# Changing a minibinder against a Rieske protein

The target was the Rieske (2Fe-2S) domain-containing protein from Nitrososphaerota.

Target sequence: MGAAGTGLAFAPFIPFGDFMPNPNQASLEKVPVILPDGSQANMNTYEINSAQVITYPSTGDPALDAEAFRKWQFIRLPEELGGGKTDTTGIRAYSMICLHLWCLWKYWPEDGRKRGECPCHGSMYDPTTGIAFVGPASVQAAPSNTLPELTLEIDSDGFVLFYHLNLTQTIME

Starting binder: PPPGYYYVDQYTYVNEYGYTFVDILFYYERKDRYEYHVYVYEPDGKLFTPFFVREENLEKALEVVEKAIRERNQ

The predicted pose of the binder on its target:
Amino acid sequence: MGAAGTGLAFAPFIPFGDFMPNPNQASLEKVPVILPDGSQANMNTYEINSAQVITYPSTGDPALDAEAFRKWQFIRLPEELGGGKTDTTGIRAYSMICLHLWCLWKYWPEDGRKRGECPCHGSMYDPTTGIAFVGPASVQAAPSNTLPELTLEIDSDGFVLFYHLNLTQTIME
Amino acid sequence: PPPGYYYVDQYTYVNEYGYTFVDILFYYERKDRYEYHVYVYEPDGKLFTPFFVREENLEKALEVVEKAIRERNQ
């Protein structure tokens, strides 16, 4: 939508605020990963070989934010898979929705596991790639065998961030 | 499917900038409405954005996302 020049007809029945410039403007913003306890994730304190569930997209409404599709496994990899590093090599965030029939899978840190596992039909996920390697999700053609993954950054203080496209303000207007 | 969501359909397509859109249509029982859950991937396979909108808002959301993509690729 191009900017209109001066002299455009103004309809008296249209509220003035409805014609604000850029009402559908999208914006990219860098936002912190927030852990379930409300703290910001930081690579100096996040336990190696662990996972916590984070919420994205978040709305601020606890009922909506509890929806399964907003759940992600935020994984710090085991040391042997790079988790001892404090850059993005050591950290991943994958959608918790299994690629087969959309049960919730979990990361299991025990020796001999260290993988994502879905309890419904036995799909298993490589935590370094998000690719299913066992079970029904693993026989799906790429990219349908790969979990959605947030692209993470780590700032100079060790906080974990990712880019969010702010769509809510634009759509609500 | 997660509790309260019923799969209806899915569309996968690529726009002129090489971004892949995976539009998944669900019926959301709790609100008695249809929702699109959209996953948008950059040409290199990185997730650009996921967003969830009511069925009636998909077109407006796609316009916003396509505009953001155009601005990145000028």
């Amino acid at each position: 939508m191009g900017a209109a020049g001066t002299g455009l007809a103004f309809a008296p029945f249209i509220p003035f605020g409805d014609f604000m410039p850029n009402p559908n403007q999208a914006s990219l913003e860098k936002v912190p990963v927030i852990l379930p306890d409300g703290s910001q994730a930081n690579m100096n304190t996040y336990e190696i070989n662990s996972a916590q569930v984070i919420t994205y997209p978040s709305t601020g409404d606890p009922a909506l934010d509890a929806e399964a599709f907003r759940k992600w496994q935020f994984i710090r990899l085991p040391e042997e898979l790079g988790g001892g590093k404090t850059d993005t090599t050591g950290i991943r965030a994958y959608s918790m929705i299994c690629l087969h029939l959309w049960c919730l899978w979990k990361y299991w840190p025990e020796d001999g596991r260290k993988r994502g596992e879905c309890p419904c039909h036995g799909s298993m996920y490589d935590p370094t790639t998000g690719i299913a390697f066992v079970g029904p999700a693993s026989v799906q053609a790429a990219p349908s065998n790969t979990l959605p993954e947030l692209t993470l950054e780590i700032d100079s203080d060790g906080f974990v961030l990712f880019y969010h496209l702010n769509l809510t303000q634009t759509i609500m207007e | 499917p997660p509790p309260g969501y019923y799969y209806v359909d899915q569309y996968t397509y690529v726009n002129e900038y090489g971004y892949t859109f995976v539009d998944i249509l669900f019926y959301y029982e709790r609100k008695d409405r249809y929702e699109y859950h959209v996953y948008v991937y950059e040409p290199d396979g990185k997730l650009f954005t996921p967003f969830f909108v009511r069925e009636e808002n998909l077109e407006k959301a796609l316009e916003v996302v396509e505009k953001a993509i155009r601005e990145r690729n000028q």

Every structure and effect described here was computed by a structural model, and none was verified by measurement.

## Round 1: Tyrosine 39 to arginine

We began with binder Tyr39, on the third strand, which only grazed target Phe69. In the prediction, changing it to arginine appeared to impair binding severely. The model could no longer place the binder reliably. A flexible, charged chain was perhaps a poor substitute for a ring beside a hydrophobic neighbor. The starting binder remained our working design.

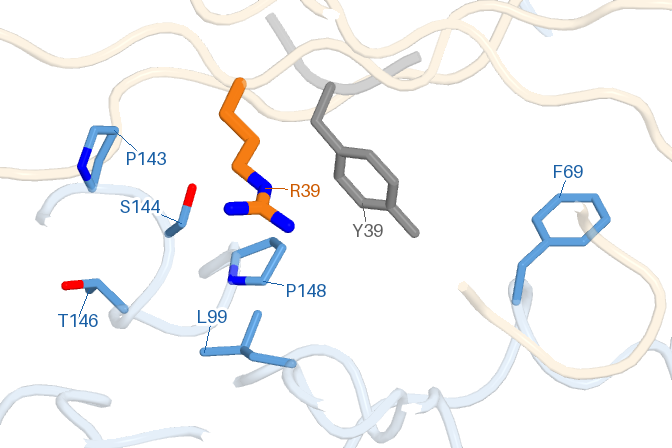
Tyrosine 39 to arginine near Phe69 and Pro148, with the old side chain gray, the new one orange and target residues blue. In every panel, a dashed line is a polar contact in that particular model; the text counts only contacts that most of the models share.

## Round 2: Tyrosine 39 to arginine, phenylalanine 52 to leucine

Arginine 39 returned, joined by leucine in place of Phe52, a fourth-strand residue that lay against target Pro57, Phe69 and Arg70. The predicted call was that binding went sharply down. No dependable complex emerged, and since arginine alone had done as much, we learned little about the leucine.

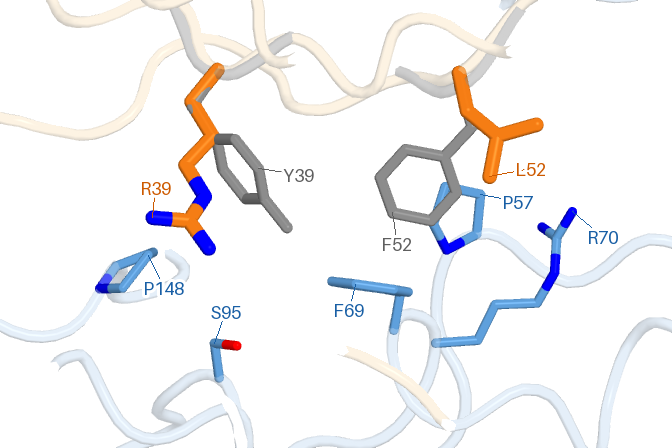
Both changes, at 39 and 52, overlaid on the earlier pose near target Pro57, Phe69 and Arg70.

## Round 3: Tyrosine 5 to lysine, phenylalanine 26 to valine

Binder Tyr5, on the first strand, hydrogen-bonded to target Glu67 and touched Phe69, which Phe26 also met from the second strand. With lysine and valine in their places, the modelled variant behaved as a badly compromised binder. Its position was uncertain. Lysine could in principle pair with Glu67, but losing both rings probably left Phe69 poorly covered.

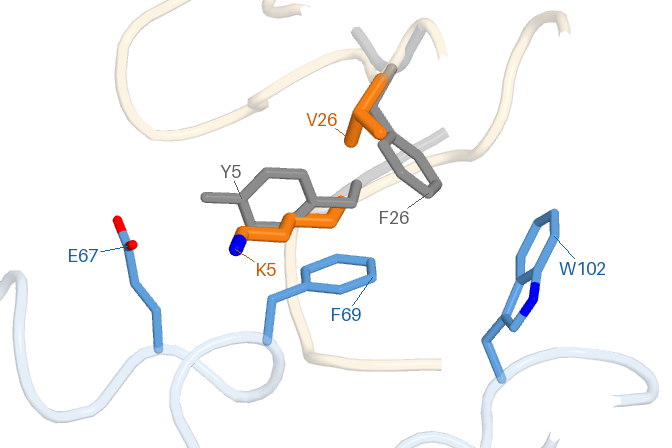
Lysine 5 and valine 26 overlaid on the earlier pose, with target Glu67, Phe69 and Trp102.

## Round 4: Phenylalanine 26 to leucine

Here binder Phe26, the neighbor of target Phe69, alone became leucine. Predicted binding worsened, and the docking was unresolved. Leucine is also hydrophobic, so the loss suggested that the size or flat face of the ring mattered.

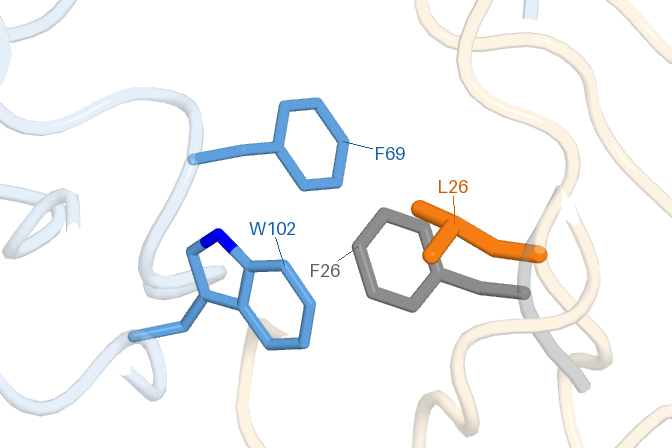
Phenylalanine 26 to leucine, beside target Phe69 and Trp102.

## Round 5: Histidine 37 to glutamate, alanine 68 to glutamine

His37, on the binder's third strand, rested against target Phe69, while the binder's Ala68, in the helix, brushed target Leu165. The computed effect of glutamate and glutamine at these positions was strongly detrimental. There were no trustworthy contacts to inspect. Both changes brought very polar groups toward hydrophobic side chains, and either might have been responsible.

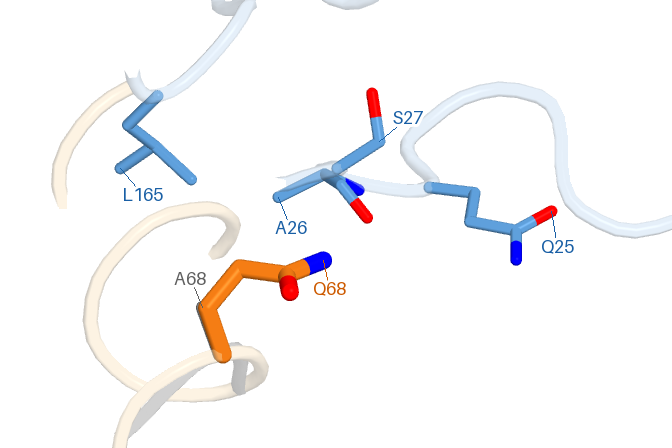
Alanine 68 to glutamine overlaid on the earlier pose, near target Ala26, Ser27 and Leu165.

## Round 6: Lysine 60 to leucine

Lys60, in the binder's helix, made only glancing contact with target Ile171. With the working design as the baseline, leucine there lowered predicted affinity.

The binder shifted, and Leu60 settled against target Asn24, Ala26 and Leu167. Binder Lys46 and Val53 reached target Glu149 and Leu167, respectively, and Thr49 hydrogen-bonded to the target backbone at Tyr163. But Tyr5 lost its bond to Glu67, Phe26 left Phe69, and Asn57 left Ile171. The new contacts apparently did not repay those losses.

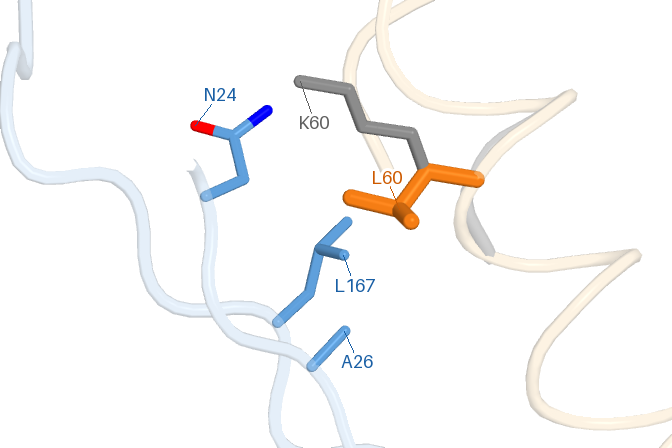
Lysine 60 to leucine, with the old binder overlaid on the new pose near target Asn24, Ala26 and Leu167.

## Round 7: Tyrosine 41 to leucine

Binder Tyr41, on the third strand, just reached target Pro148. Leucine in its place appeared to impair predicted binding greatly, leaving no settled arrangement. So faint a contact hardly explained this. The tyrosine may have supported the binder's own sheet, where aromatic residues often sit well.

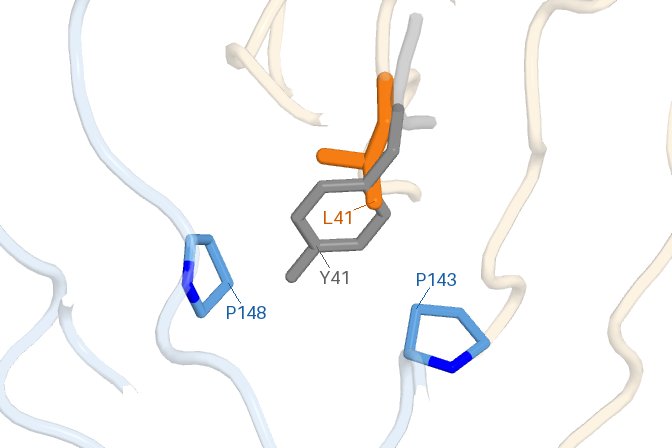
Tyrosine 41 to leucine, near target Pro143 and Pro148.

## Round 8: Tyrosine 7 to lysine, phenylalanine 48 to histidine

Tyr7, on the binder's first strand, had no consistent partner, while Phe48, on the fourth, leaned on target Leu28. For lysine at 7 and histidine at 48, the model's call was that binding fell steeply. The complex was poorly defined. Histidine's polar ring might have suited Leu28 less well, though the lysine could equally have done the damage.

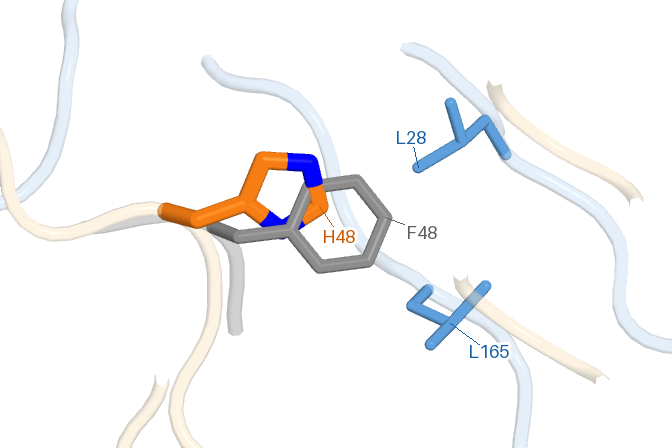
Phenylalanine 48 to histidine overlaid on the earlier pose, with target Leu28 and Leu165.

## Round 9: Phenylalanine 26 to leucine, tyrosine 39 to tryptophan

Leucine 26 was now paired with tryptophan 39, replacing binder rings that met target Phe69 firmly and lightly, respectively. This variant behaved as a much weaker binder in the prediction, with no credible placement. It fared worse than leucine 26 alone, suggesting that tryptophan added a cost. Taken with the arginine result, position 39 seemed to favor tyrosine's particular shape.

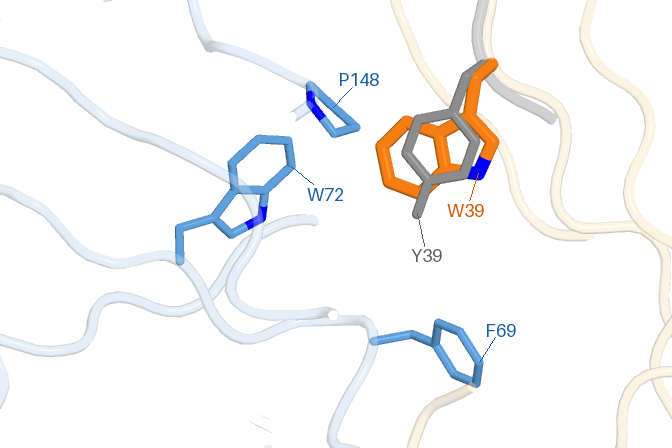
Tyrosine 39 to tryptophan overlaid on the earlier pose, near target Phe69, Trp72 and Pro148.

## Round 10: Tyrosine 11 to lysine

Binder Tyr11, on the first strand, had no lasting contact with the target. With lysine there, predicted binding improved, and this became the working design.

Lys11 made no lasting contact either. Elsewhere, binder Phe48 traded target Leu28 for Leu165, Arg54 gained a hydrogen bond to the target backbone at Glu173, and Pro50 lost touch with Trp72. The contacts offered no clear explanation, so the benefit was presumably indirect.

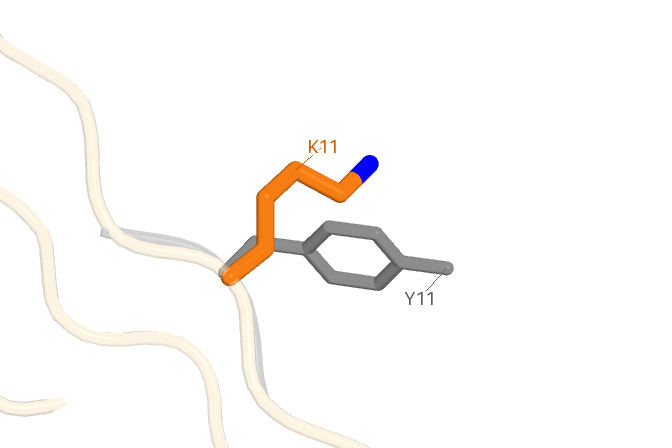
Tyrosine 11 to lysine, with no target residue near enough to be drawn.

## Round 11: Lysine 60 to methionine, arginine 72 to histidine

In the new working design's helix, Lys60 lay against target Ile171 and Arg72 skimmed target Leu28. The predicted effect of methionine at 60 and histidine at 72 was highly unfavorable, and the binding geometry became unclear. Like leucine earlier, methionine removed the charge at 60, which may have mattered, but histidine's share was unknown.

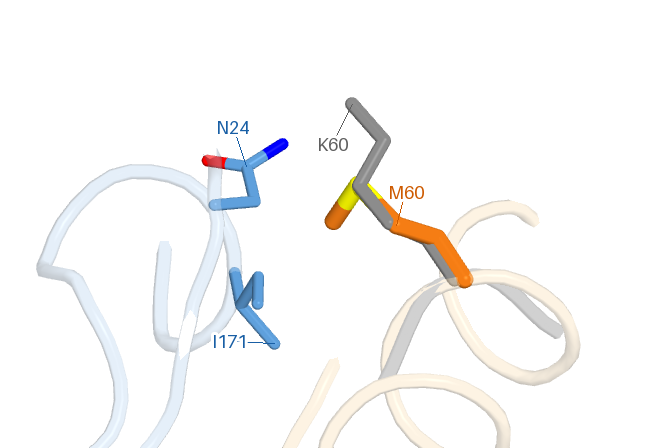
Lysine 60 to methionine overlaid on the earlier pose, near target Asn24 and Ile171.

## Round 12: Proline 1 to glutamine, proline 2 to serine

Both prolines in the binder's opening loop touched target Trp102, and Pro2 also met the target's Ala68 and Phe69. Against the working design, glutamine and serine there greatly lowered expected affinity. The model found no convincing fit. Proline rings sit well against aromatic faces and stiffen a chain, and the polar replacements probably gave up both advantages.

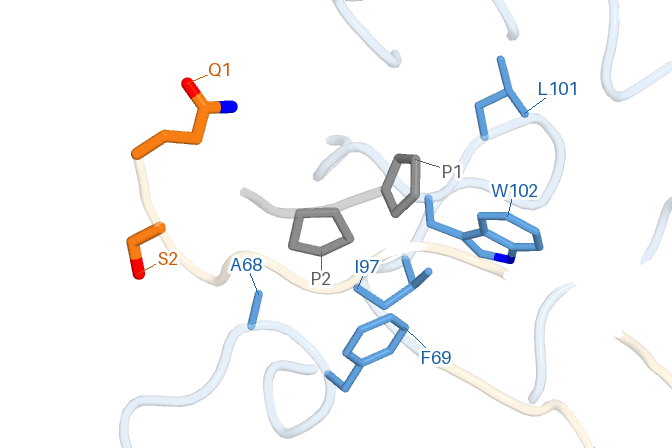
Glutamine 1 and serine 2 overlaid on the earlier pose, with target Ala68, Phe69 and Trp102.

## Round 13: Alanine 68 to glutamine, arginine 72 to lysine

In the binder's helix, Ala68 and Arg72 lightly touched target Leu165 and Leu28, respectively. Changing them to glutamine and lysine appeared to weaken modelled binding drastically, and the binder's location was left in doubt. Glutamine 68 had now featured in two large losses, hinting at limited room, although it was never tried alone.

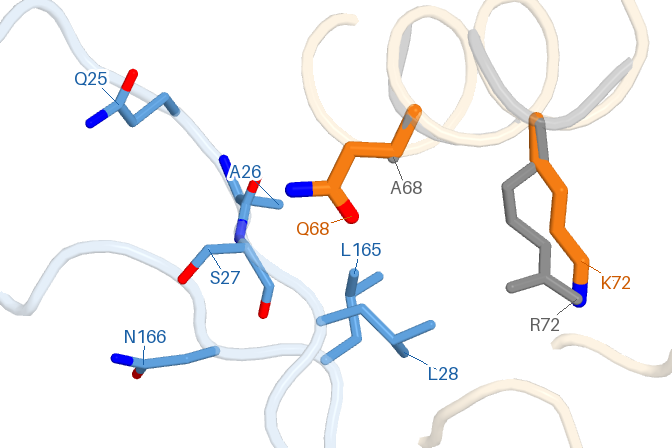
Glutamine 68 and lysine 72 overlaid on the earlier pose, near target Leu28, Leu165 and Asn166.

## Round 14: Tyrosine 28 to leucine, valine 65 to phenylalanine

Binder Tyr28, on the second strand, sat at the edge of target Glu67, and the helix's Val65 nestled against target Leu165. For leucine at 28 with phenylalanine at 65, the computed call was that binding went far down. No reliable structure resulted. Leucine could not offer the hydrogen bond Tyr28 had made to Glu67 at the start, and phenylalanine may have crowded the helix.

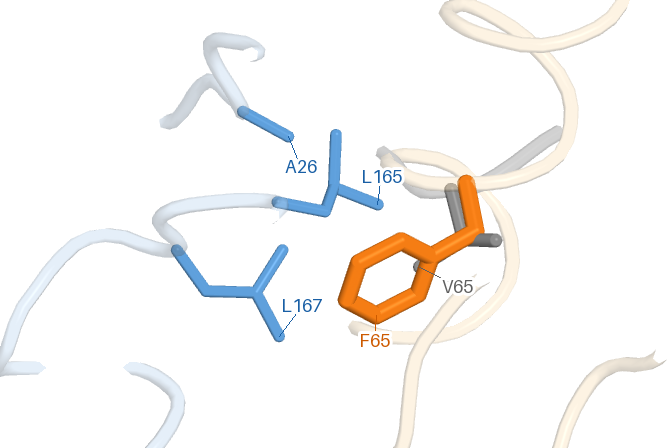
Valine 65 to phenylalanine overlaid on the earlier pose, near target Ala26, Leu165 and Leu167.

## Round 15: Phenylalanine 52 to tyrosine

Binder Phe52, lying among target Pro57, Phe69 and Arg70, gained a hydroxyl by becoming tyrosine. The variant behaved as a poorer binder in the model. Yet Tyr52 kept all those neighbors and added a hydrogen bond to the backbone of Phe69. Perhaps stripping water from the hydroxyl cost more than the bond returned.

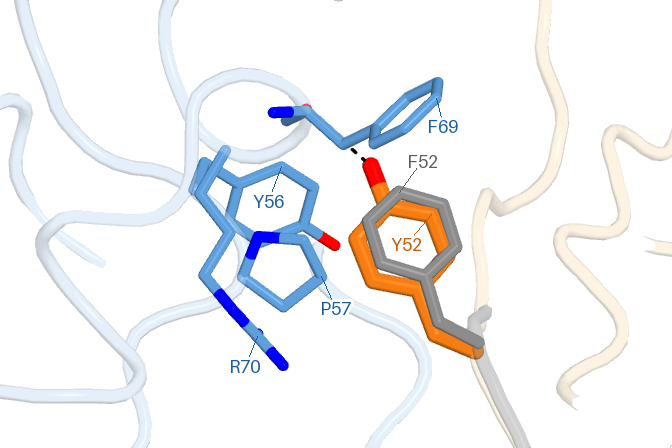
Phenylalanine 52 to tyrosine, among target Tyr56, Pro57, Phe69 and Arg70.

## Round 16: Proline 1 to glycine, proline 50 to valine

Binder Pro1 rested on target Trp102, and Pro50, in the fourth strand, met target Tyr56 and Pro57. With glycine at 1 and valine at 50, predicted binding improved greatly, and both changes entered the working design.

The binder shifted. Gly1 scarcely reached Trp102, while Val50 touched Tyr56 and Trp72 and hydrogen-bonded to Tyr56 through its own backbone. Binder Glu42 gained a hydrogen bond to target Thr151, and Lys46 met Glu149. In exchange, Pro2 left target Ala68, Tyr7 lost a contact it had acquired with Trp102, and Phe48 left Leu165.

Valine suits strands and has the backbone NH that proline lacks, which could explain the gain. Neither change was tried alone, however, so the credit belonged to the pair.

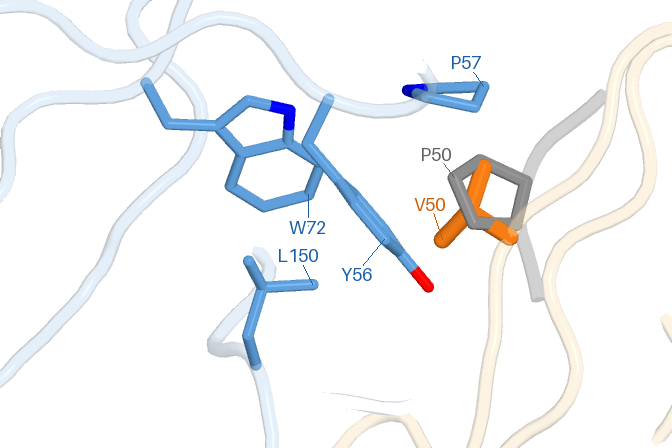
Proline 50 to valine, with target Tyr56, Pro57, Trp72 and Leu150.

## What the predictions favored

The best design overall carried Gly1, Lys11 and Val50. It was predicted to bind far better than the starting binder, with a confidently modelled interface.

Final binder: GPPGYYYVDQKTYVNEYGYTFVDILFYYERKDRYEYHVYVYEPDGKLFTVFFVREENLEKALEVVEKAIRERNQ

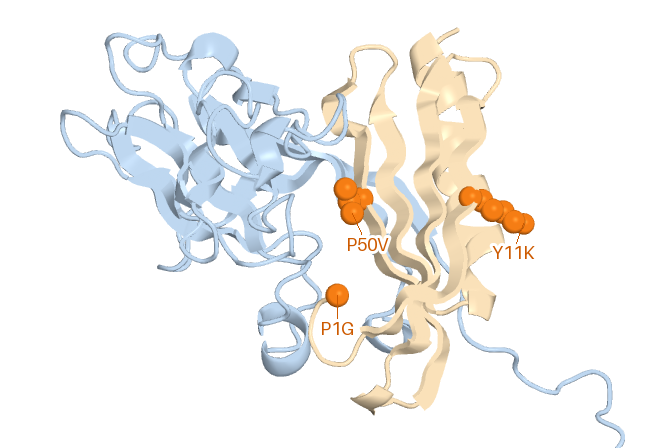
The final complex, with the target pale blue, the binder pale orange and the changed side chains as orange spheres.

The predictions favored a ring-rich surface around target Phe69, supplied by binder Pro2, Tyr5, Phe26, His37 and Phe52. Position 26 preferred phenylalanine to leucine, and 52 preferred it to tyrosine. The hydroxyls of Tyr5 and Tyr28 suited target Glu67.

The fourth strand carried much of the rest. Binder Leu47 made backbone-to-backbone hydrogen bonds with target Glu149 and Thr151, flanked by Lys46's salt bridge to Glu149 and Glu42's bond to Thr151. Thr49 and Val50 hydrogen-bonded to target Tyr56, while hydrophobic Phe48, Phe51 and Val53 covered Leu28, Leu165 and Leu167, respectively. From the helix, compact Val64 and Ala68 fitted against target Leu28, and Arg72 hydrogen-bonded to Tyr163.

The predictions argued against stripping rings from around Phe69, putting leucine at 60, or treating the lightly contacting Tyr39 and Tyr41 as spare. More tentatively, since those changes came in pairs, they discouraged bulk at 65 and 68 and polar replacements for the opening prolines. What this target appeared to want was aromatic cover for Phe69, a strand with backbone free to hydrogen-bond, and compact hydrophobic side chains along the helix.